# Tuning a nanobody against MoaC

The target is the probable cyclic pyranopterin monophosphate synthase (MoaC) from Pyrobaculum aerophilum.

Target sequence: MIVDISKKPDVFRYARASANADVKKCNTAVAAKAATVASRYLPFLHPLPLSATAWCKDGKFYVEGIAHWQTGVEMDVLFGVLVGLLGSGAVKIENLRVEIKQKQTTPPIIENVNTSEAPITREGDLVASAYGRMKVVNLDIVKNPVEKGHPIYAAQTAAALNAKRLCELLGGPCPSVQHFKIEIITSDSVEVRTFIKARDITPAPEALFSAGVALLTIWDMIKKYEKDENGQYPYTYISELHLD

Starting nanobody, numbered sequentially along the chain: EVQLVESGGGLVQPGGSLTLSCAASGFTFSSYWLAWYRQAPGKKRELVAGISSGGSTFYMDSVKGRFTISRDNAKNSVYLQMNSLRAEDTAVYYCAAEYGDSYIDYWGQGTLVTVSS

Structure prediction before any mutation:
């Protein structure tokens, strides 16, 4: 279910997300663009007119966004960080989190940004798998239906659809997906493993992307229960996301 | 002016029961997600139970089977029936309201529950 917001007034909504990754150049243009279209990929996000900025500093990649709209923008900027890092050639991502989320009356201060593009050539194995882990406060809710649907089943579906869609965001050649498999386990955290076979080019970015999308879909479906009293996520984040 | 006013807190012995009430005004109550949070001294505020506009309920594991959340849209009120109370249930209990799914819009001032022999 996409939650009913028809009566919610417009307010300035701000969020900043970040992750750690070791990349040579940061694809900030792809990150900012991806954030503005995140609702096309994360199935329960409301569309909104997002303004987004991305940068990297000291081994961290950042996306911030603002909208004068009915919904928050934290999931959109998280998605921007994920795609931006994949577009920067990242194979290991750590601590993908919301740094801050708030209502504002003024736009954020725009920082200097670096812009680069990832290589469009994809060399590597035609079989790839990825692993992701997300820390959450309320593990039990992940195993049960919520008002938006069942978090695990929704995440499996969103991941399968998105395994074929990363190249819409990155450009360049698209793998022809021949097989996709996903497993989601709830232990002391939410763990995901994706497996992809492709015909002509490596699907390694798609294995990472689909794993990240699964975790972000779960996060979005349970976020009402993960927030603290100030609307922040101090204990909810994707701790690791990497190729196997 | 939006108000959420909790009542029904107090001192109770272990194994006892209390009913918390939260009366709401100043907004369209029936469209909101309603919840009870609690905060023990020196601890983070935590979600205890929630109820959607459609009546779907959530409970944290430690209260499941002991606590029941309910809402009465005609009275603009949300309730927490607390049974089989334990010392670890001692906290200030807060009523919260959220429309949509991004940010808690309104908080009550809290009501103290003390479980002590």
């Amino acid at each position: 279910m996409i939650v009913d917001i028809s009566k919610k007034p417009d307010v300035f909504r701000y969020a900043r997300a970040s992750a750690n990754a070791d990349v040579k150049k940061c694809n900030t243009a792809v990150a900012a663009k991806a954030a503005t279209v995140a609702s096309r990929y994360l199935p329960f996000l409301h569309p909104l007119p997002l303004s987004a900025t991305a940068w990297c500093k000291d081994g961290k990649f950042y996306v911030e966004g603002i909208a004068h709209w009915q919904t928050g923008v934290e999931m959109d900027v998280l998605f921007g960080v994920l795609v931006g890092l994949l577009g920067s050639g990242a194979v290991k991502i750590e601590n993908l989190r919301v740094e801050i989320k708030q209502k504002q009356t003024t736009p954020p201060i725009i920082e200097n940004v670096n812009t680069s593009e990832a290589p469009i050539t994809r060399e590597g194995d035609l079989v790839a798998s990825a692993y992701g882990r997300m820390k959450v406060v309320n593990l039990d809710i992940v195993k049960n239906p919520v008002e938006k649907g069942h978090p695990i089943y929704a995440a499996q579906t969103a991941a399968a659809l998105n395994a074929k869609r990363l190249c819409e965001l990155l450009g360049g050649p698209c793998p022809s997906v021949q097989h996709f498999k996903i497993e989601i386990i709830t232990s002391d955290s939410v763990e995901v493993r994706t497996f992809i076979k492709a015909r002509d080019i490596t699907p390694a970015p798609e294995a990472l992307f689909s794993a990240g999308v699964a975790l972000l879909t779960i996060w979005d479906m349970i976020k009402k229960y993960e927030k603290d009293e100030n609307g922040q996520y101090p204990y909810t984040y994707i701790s690791e996301l990497h190729l196997d | 002016e939006v108000q959420l006013v909790e009542s029904g807190g107090g001192l109770v012995q272990p194994g006892g029961s209390l009913t918390l009430s939260c009366a709401a005004s100043g907004f369209t109550f029936s469209s909101y997600w309603l919840a009870w949070y609690r905060q023990a001294p020196g601890k983070k505020r935590e979600l205890v139970a929630g109820i959607s506009s459609g009546g779907s309920t959530f409970y944290m594991d430690s209260v499941k089977g002991r606590f029941t959340i309910s809402r009465d849209n005609a009275k603009n009120s949300v309730y927490l029936q607390m049974n089989s109370l334990r010392a670890e249930d001692t906290a200030v209990y807060y009523c919260a309201a959220e429309y949509g799914d991004s940010y808690i819009d309104y908080w009550g001032q809290g009501t103290l529950v003390t479980v002590s022999s």

Every structure and effect reported here rests on a computer prediction, not a measurement.

## 1. Ser56Asp/Phe58Leu/Ser102Glu

If the binder takes on Ser56Asp/Phe58Leu/Ser102Glu, its engagement with the target is predicted to be impaired. The starting nanobody remains the reference, the best design so far and the base for the next.

In its CDR2 loop, Ser56 has no lasting partner, while Phe58 rests on the target's hydrophobic Ile141 and Tyr225. In CDR3, Ser102 hydrogen-bonds to the backbone of target Gly72, and its own backbone bonds to target Lys101 and Lys227. The variant cannot be placed reliably, so its contacts offer no explanation.

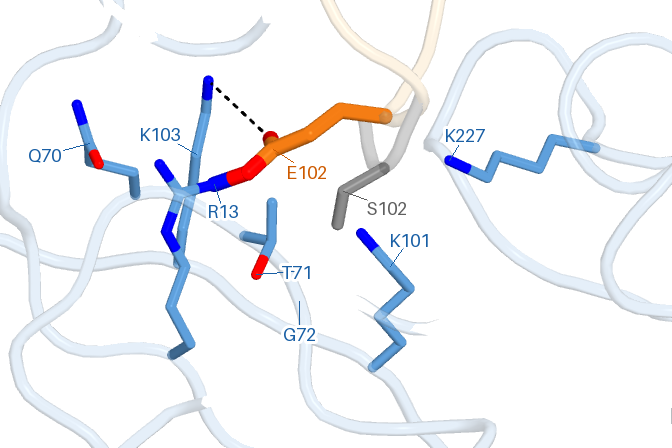
Ser102Glu, with the old side chain in gray, the new one in orange, and target residues including Gly72, Lys101 and Lys227 in blue. Each close-up shows one of several predicted models, with close polar atoms joined by dashes; the discussion ignores those that don't recur across predictions.

## 2. Ser56Asp/Phe58Ile/Asp61Lys

Next comes Ser56Asp/Phe58Ile/Asp61Lys, predicted to be looser than the reference.

The binder's framework Asp61 lies against target Asp140, so a lysine could in principle turn repulsion into attraction. Ile58, meanwhile, trades a flat ring for a branched side chain. No dependable complex emerges to show which replacement does the harm, and none is kept.

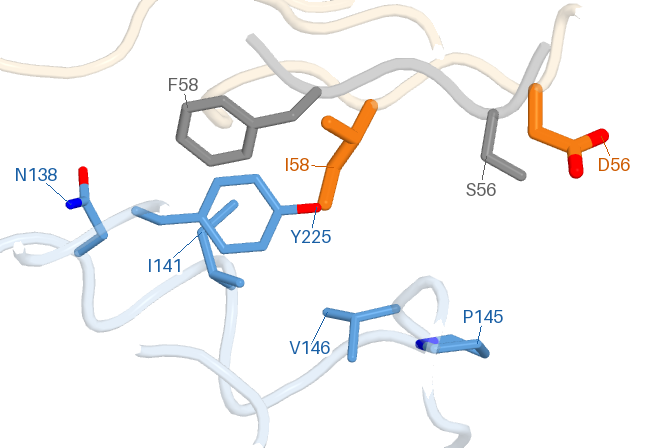
Phe58Ile and Ser56Asp, with target Ile141, Val146 and Tyr225.

## 3. Ser56Asp/Phe58Leu/Tyr99Trp

Given Ser56Asp/Phe58Leu/Tyr99Trp, binding is expected to be greatly diminished.

Tyr99 in CDR3 lies along target Ile5, Lys7 and Lys8 and hydrogen-bonds to the backbone of target Ser6 and Lys7. Tryptophan is larger and lacks the hydroxyl, so it may fit this stretch poorly, although the variant's position is too uncertain to tell. The reference stands.

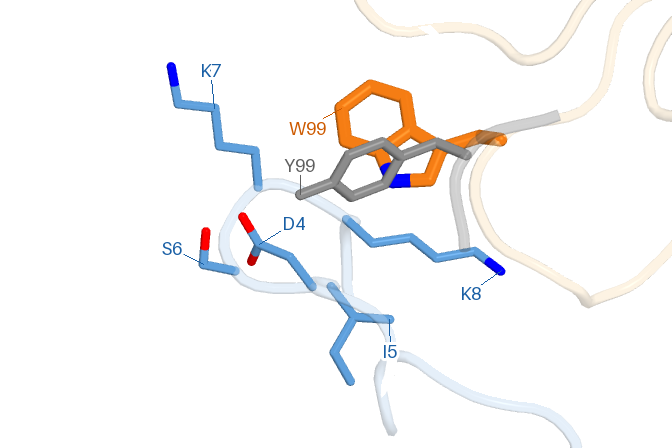
Tyr99Trp, with the target segment from Asp4 to Lys8.

## 4. Tyr99Trp/Ile104Asp

If Tyr99Trp/Ile104Asp is engineered into the binder, the target is predicted to find it a far looser partner.

The binder again gives up Tyr99, and gains a charge where Ile104 only grazes target Lys227. An acid near a lysine sounds attractive, but no trustworthy arrangement appears to support a salt bridge. Both replacements are dropped.

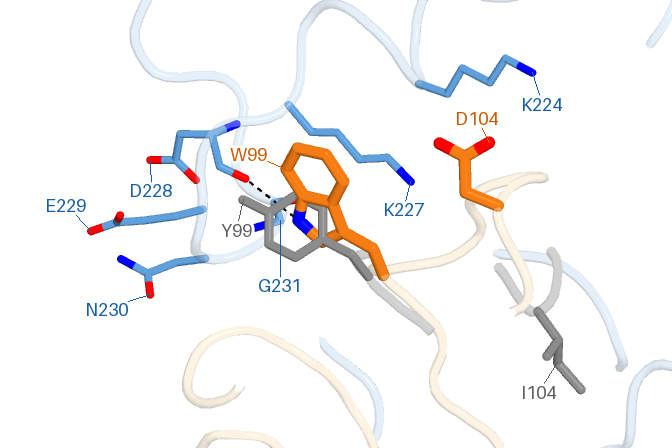
Tyr99Trp and Ile104Asp, with the old binder overlaid on the new pose and target Lys224, Lys227 and Glu229 drawn.

## 5. Ser31Tyr/Gly100Lys

With Ser31Tyr/Gly100Lys, predicted affinity falls sharply.

Ser31 in CDR1 only brushes target Lys7, while the backbone of Gly100 in CDR3 hydrogen-bonds to target Lys224. Glycine permits turns that other residues resist, and lysine adds bulk and positive charge near the target's lysines. Either could matter, as could the new tyrosine, but the modelled complex is unreliable. The reference is unchanged.

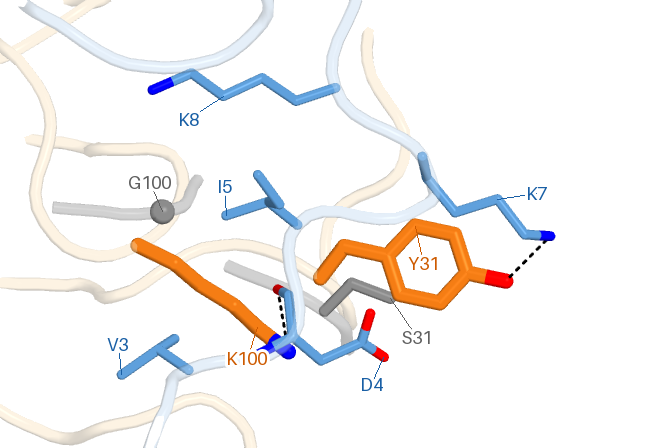
Gly100Lys and Ser31Tyr, with target Asp4, Lys7 and Lys8.

## 6. Ser31Asp/Phe58Val

The Ser31Asp/Phe58Val variant's affinity is estimated to be slightly higher than that of the reference, and it becomes the new reference.

Binder Asp31 turns a glancing contact with target Lys7 into a salt bridge. Val58 still meets target Ile141 and Tyr225, so that patch apparently does not require a ring here. Binder Tyr99 exchanges hydrogen-bond partners, and Gly100 loses its bond to target Lys224. The salt bridge may explain the small gain, but the replacements are not tested separately.

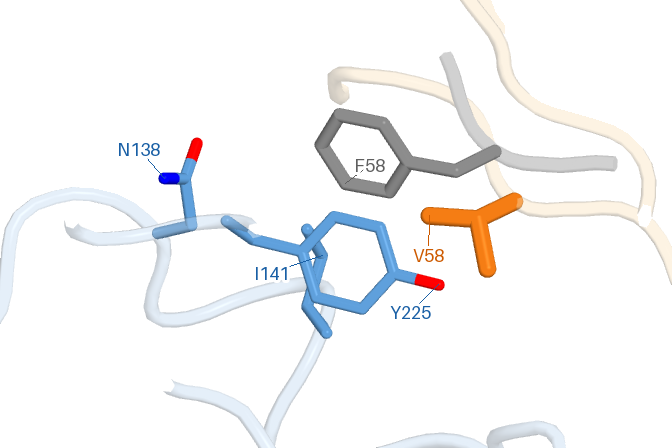
Phe58Val, with target Asn138, Ile141 and Tyr225.

## 7. Glu98Tyr/Gly100Leu/Asp101Glu

If the binder adopts Glu98Tyr/Gly100Leu/Asp101Glu, its engagement is expected to be severely impaired.

In the reference, Glu98 forms a salt bridge with target Lys224, Gly100 bonds through its backbone to target Lys8, and Asp101 pairs with target Lys148 and Lys223. The variant removes one acid, lengthens another and puts bulk between them. It has no well-defined placement to separate these effects, and it is discarded.

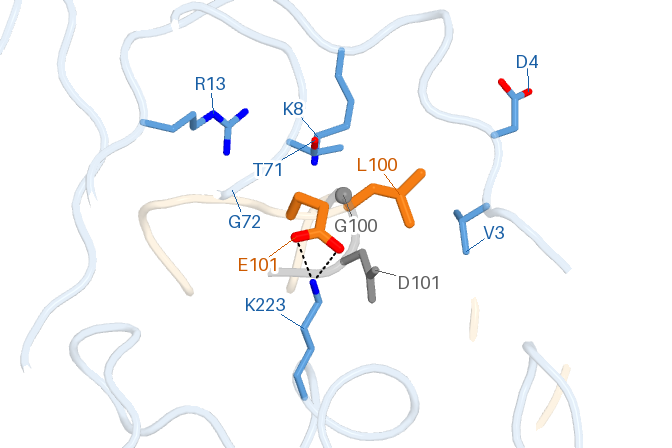
Asp101Glu and Gly100Leu, with the old binder overlaid on the new pose and target Val3, Lys8 and Lys223 drawn.

## 8. Asp31Ser/Ser56Asp/Val58Leu

Next is Asp31Ser/Ser56Asp/Val58Leu, predicted to be about indistinguishable from the reference, which stays.

Binder Ser31 gives up the salt bridge to target Lys7, and Asp56 finds no stable partner. Leu58 keeps the contact with target Ile141 and Tyr225, while binder Leu47 and Met60 add packing nearby, perhaps compensating.

This sequence also clarifies designs 1 and 3, which differ from it only by Ser102Glu and Tyr99Trp, respectively. In this background, each of those replacements weakens predicted binding.

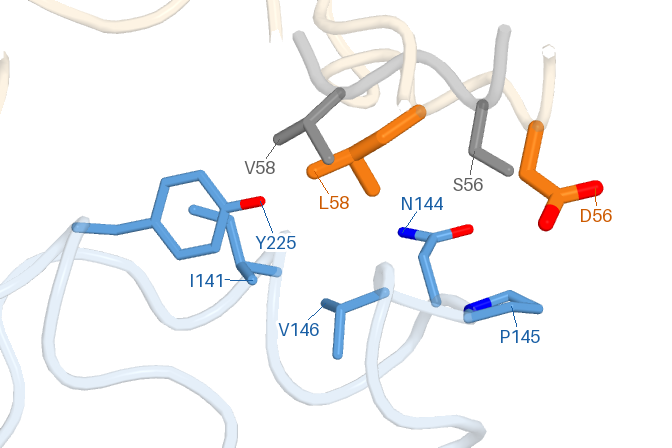
Val58Leu and Ser56Asp, with target Ile141, Val146 and Tyr225.

## 9. Asp31Ser/Ser56Asp/Val58Tyr

Given Asp31Ser/Ser56Asp/Val58Tyr, expected binding is greatly diminished, and the reference holds.

Only binder position 58 differs from design 8, so tyrosine in place of leucine accounts for the drop. Its long ring and polar tip may suit the patch at target Ile141 and Tyr225 less well than a compact hydrocarbon, though there is no reliable structure to confirm that.

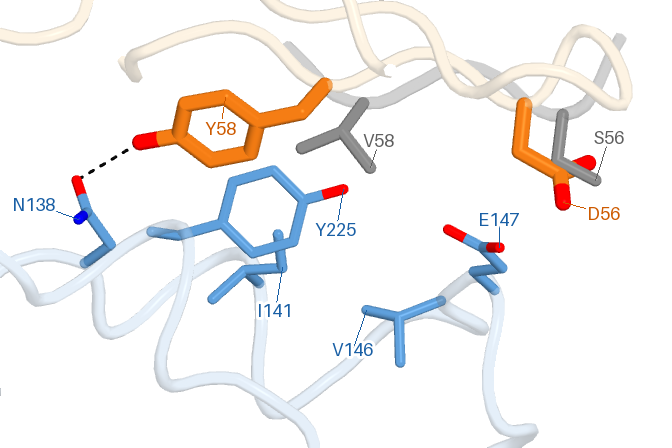
Val58Tyr and Ser56Asp, with target Ile141, Glu147 and Tyr225.

## 10. Asp31Ser/Trp33Asp/Gly50Tyr/Ser102Asp/Tyr103Trp

If Asp31Ser/Trp33Asp/Gly50Tyr/Ser102Asp/Tyr103Trp is built in, the target is predicted to find the binder a far tighter partner. All five replacements enter the reference.

Trp33 in CDR1 had covered target Lys224 and Tyr225. Tyr50 in CDR2 now does so, from a position that had no steady contact, while Asp33 forms a salt bridge with that lysine as binder Glu98 lets go of it. The packing survives, supplied by a different loop.

In CDR3, the lightly engaged Ser102 becomes an aspartate paired with target Lys8 and Arg13. The binder's ring at 103 shifts from target Lys227, Glu229 and Gly231 onto target Lys101, Gln102 and Lys103, and bonds to the backbone of target Asn230. Together these changes seem to outweigh losing the bridge between binder Asp31 and target Lys7, but none can claim the gain alone.

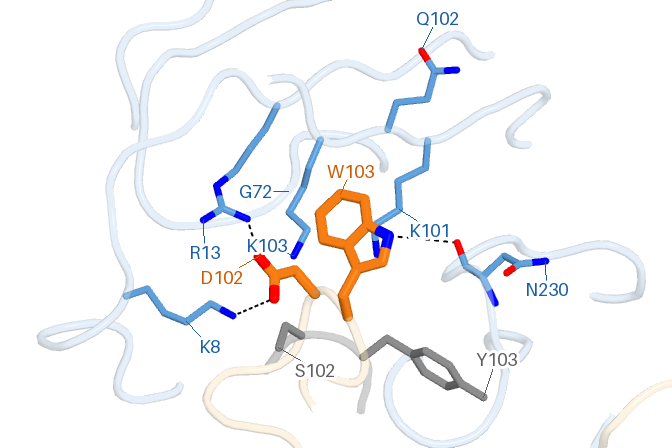
Tyr103Trp and Ser102Asp, with target Lys8, Arg13, Lys101, Lys103 and Asn230.

## 11. Tyr99Trp/Asp101Gln/Asp102Glu

With Tyr99Trp/Asp101Gln/Asp102Glu, computed affinity falls steeply, so the reference stays.

Binder Trp99 still meets target Lys7 and Lys8 but loses the tyrosine's contacts with target Asp4 and Ile5. Neutral Gln101 hydrogen-bonds to target Lys148 but cannot keep the salt bridges to it and to target Lys223. Glu102 retains its pairing with target Lys8 and Arg13. The losses at binder positions 99 and 101 therefore look like the more plausible causes.

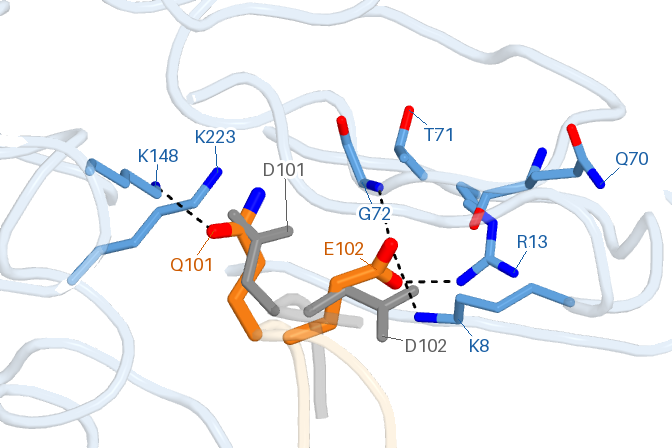
Asp102Glu and Asp101Gln, with target Lys8, Arg13, Lys148 and Lys223.

## 12. Gly100Gln/Asp102Tyr

The Gly100Gln/Asp102Tyr variant's affinity is estimated to be far lower than that of the reference, and it is set aside.

Binder Tyr102 lacks the charge that pairs with target Lys8 and Arg13. Gln100 adds a side chain where glycine just skims target Val3, Asp4, Ile5 and Lys224. Lost attraction and crowding are both reasonable guesses, as the variant has no convincing docked position.

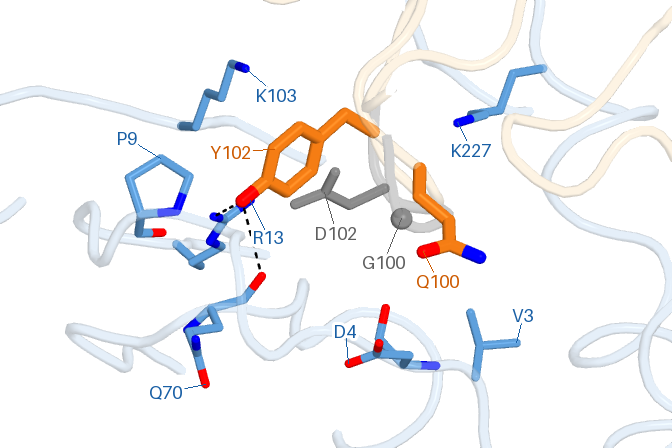
Asp102Tyr and Gly100Gln, with target Val3, Asp4, Arg13 and Lys103.

## 13. Ser56Arg/Asp61Lys/Trp103Tyr

If the binder takes on Ser56Arg/Asp61Lys/Trp103Tyr, its engagement is predicted to be enhanced. This becomes the reference.

Binder Arg56 reaches target Val146 and Glu147, which serine did not. Lys61 hardly meets target Asp140, giving up a hydrogen bond but also ending a close approach between two acids. Tyr103 stays on the target's Lys101 to Lys103 strand and hydrogen-bonds to its backbone, while also leaning on target Asn230 and Gly231. Any of the three may contribute.

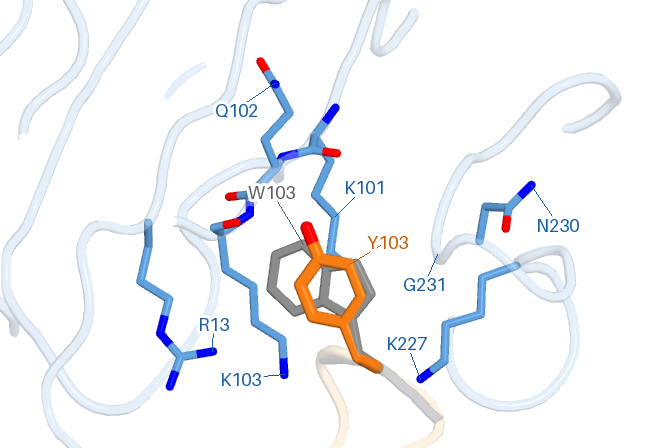
Trp103Tyr, with target Lys101, Gln102, Lys103, Asn230 and Gly231.

## 14. Arg56Tyr/Asp101Glu

Now consider Arg56Tyr/Asp101Glu, predicted to bind much like the reference.

Binder Tyr56 covers target Val146 and Glu147 as arginine did, suggesting that a positive charge is not essential there. Glu101 keeps the salt bridges to target Lys148 and Lys223, and remains near the like-charged target Asp220. Neither replacement is carried forward from this design.

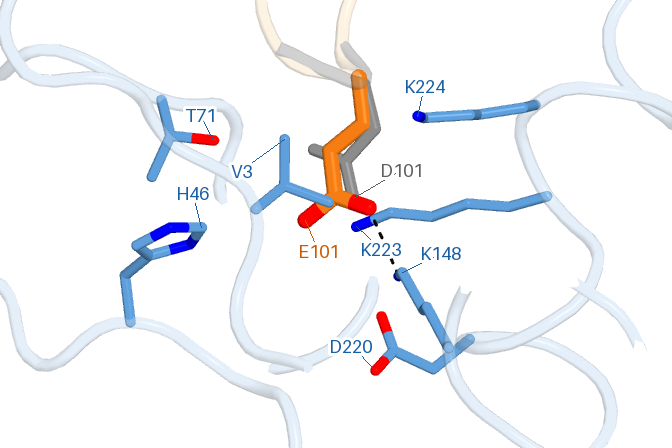
Asp101Glu, with target Lys148, Asp220, Lys223 and Lys224.

## 15. Arg56Ser/Gly100Asn

Given Arg56Ser/Gly100Asn, modelled binding is greatly diminished, and the reference is retained.

Binder Ser56 keeps only a faint contact with target Glu147. Asn100 presses against target Val3, Asp4 and Ile5 and gains a hydrogen bond, but neighbouring Tyr99 loses its hold on target Asp4. Filling the space beside the glycine may disturb more useful interactions than it creates, although the lost packing at 56 could share the blame.

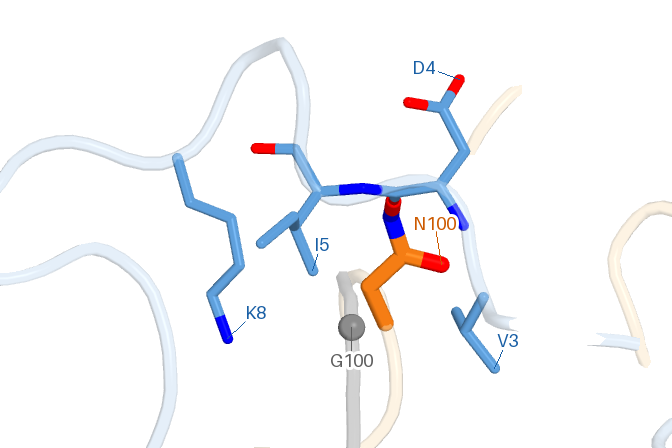
Gly100Asn, with target Val3, Asp4, Ile5 and Lys8.

## 16. Arg56Asn/Thr57Ile/Asp101Glu/Ile104Met

If Arg56Asn/Thr57Ile/Asp101Glu/Ile104Met is engineered in, the target is expected to find the binder a tighter partner. All four join the reference.

Binder Asn56 preserves the packing on target Val146 and Glu147 and adds a hydrogen bond to the latter's backbone, a natural role for an amide. Glu101 keeps the aspartate's partners. Ile57 stays clear of the target and Met104 only grazes target Lys227, like their predecessors. The new hydrogen bond is the most visible explanation, but it is not isolated.

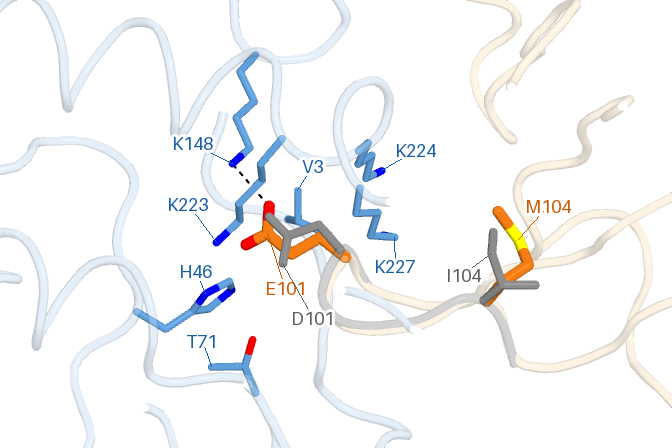
Asp101Glu and Ile104Met, with target Lys148, Lys223, Lys224 and Lys227.

## 17. Ser53Lys/Met104Ile

With Ser53Lys/Met104Ile, predicted affinity rises slightly, and both replacements are kept.

Ser53 in CDR2 had no consistent partner, whereas the longer, positive Lys53 forms a salt bridge with target Asp4. Binder Tyr99 also regains a hydrogen bond to target Ser6. Position 104 only brushes target Lys227 with either side chain, so the new charge pair is the likelier source of the small gain.

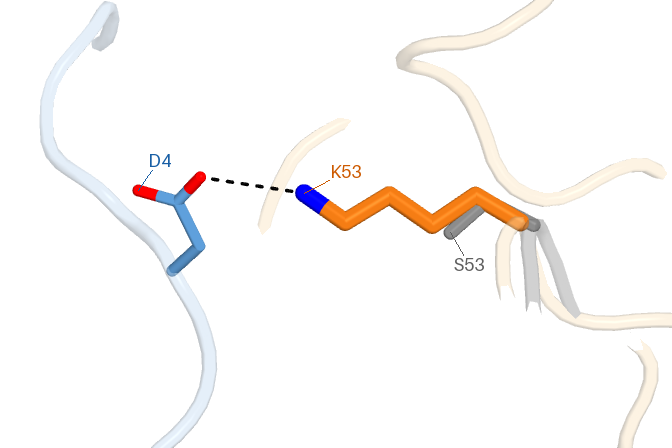
Ser53Lys, with target Asp4.

## What this target wants

Design 17 is the best overall, with a confidently modelled interface and predicted binding far better than the start's.

Final sequence: EVQLVESGGGLVQPGGSLTLSCAASGFTFSSYDLAWYRQAPGKKRELVAYISKGGNIVYMKSVKGRFTISRDNAKNSVYLQMNSLRAEDTAVYYCAAEYGEDYIDYWGQGTLVTVSS

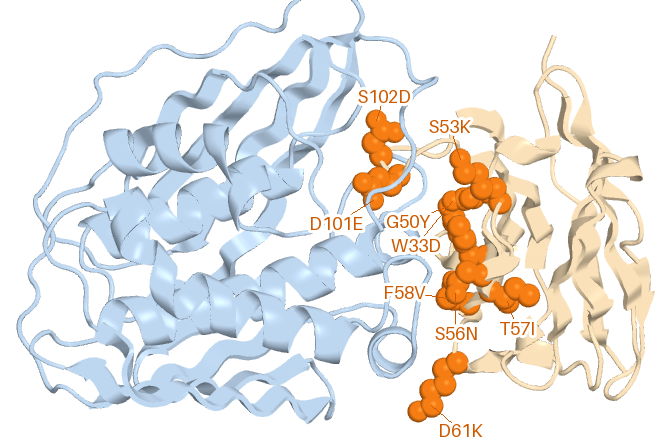
The whole final complex, with the target in pale blue, the binder in pale orange and side chains that differ from the start as orange spheres.

The predictions favor an acidic CDR3 facing the target's many basic residues. Binder position 101 takes aspartate or glutamate to pair with target Lys148 and Lys223. Position 102 does best with aspartate, which meets target Lys8 and Arg13. Binder Asp33, Glu98 and Asp105 extend the pattern to target Lys224, Lys227 and Lys8, respectively.

Around those acids, the predictions favor tyrosines that both pack and hydrogen-bond: binder Tyr99 along the target's N-terminal segment, and Tyr103 on its Lys101 to Lys103 strand. Binder Tyr50 and a compact hydrophobic residue at 58, valine or leucine, cover the patch around target Tyr225. The best designs also reach target Val146 and Glu147 from binder position 56, with asparagine in the final one, and binder Lys53 may add a little by pairing with target Asp4.

On the binder, the predictions argue against tryptophan at 99, tyrosine at 58 and, less directly, removing the CDR3 acids. They also favor leaving Gly100 alone: every design that replaces it fares far worse, although each carries other changes too.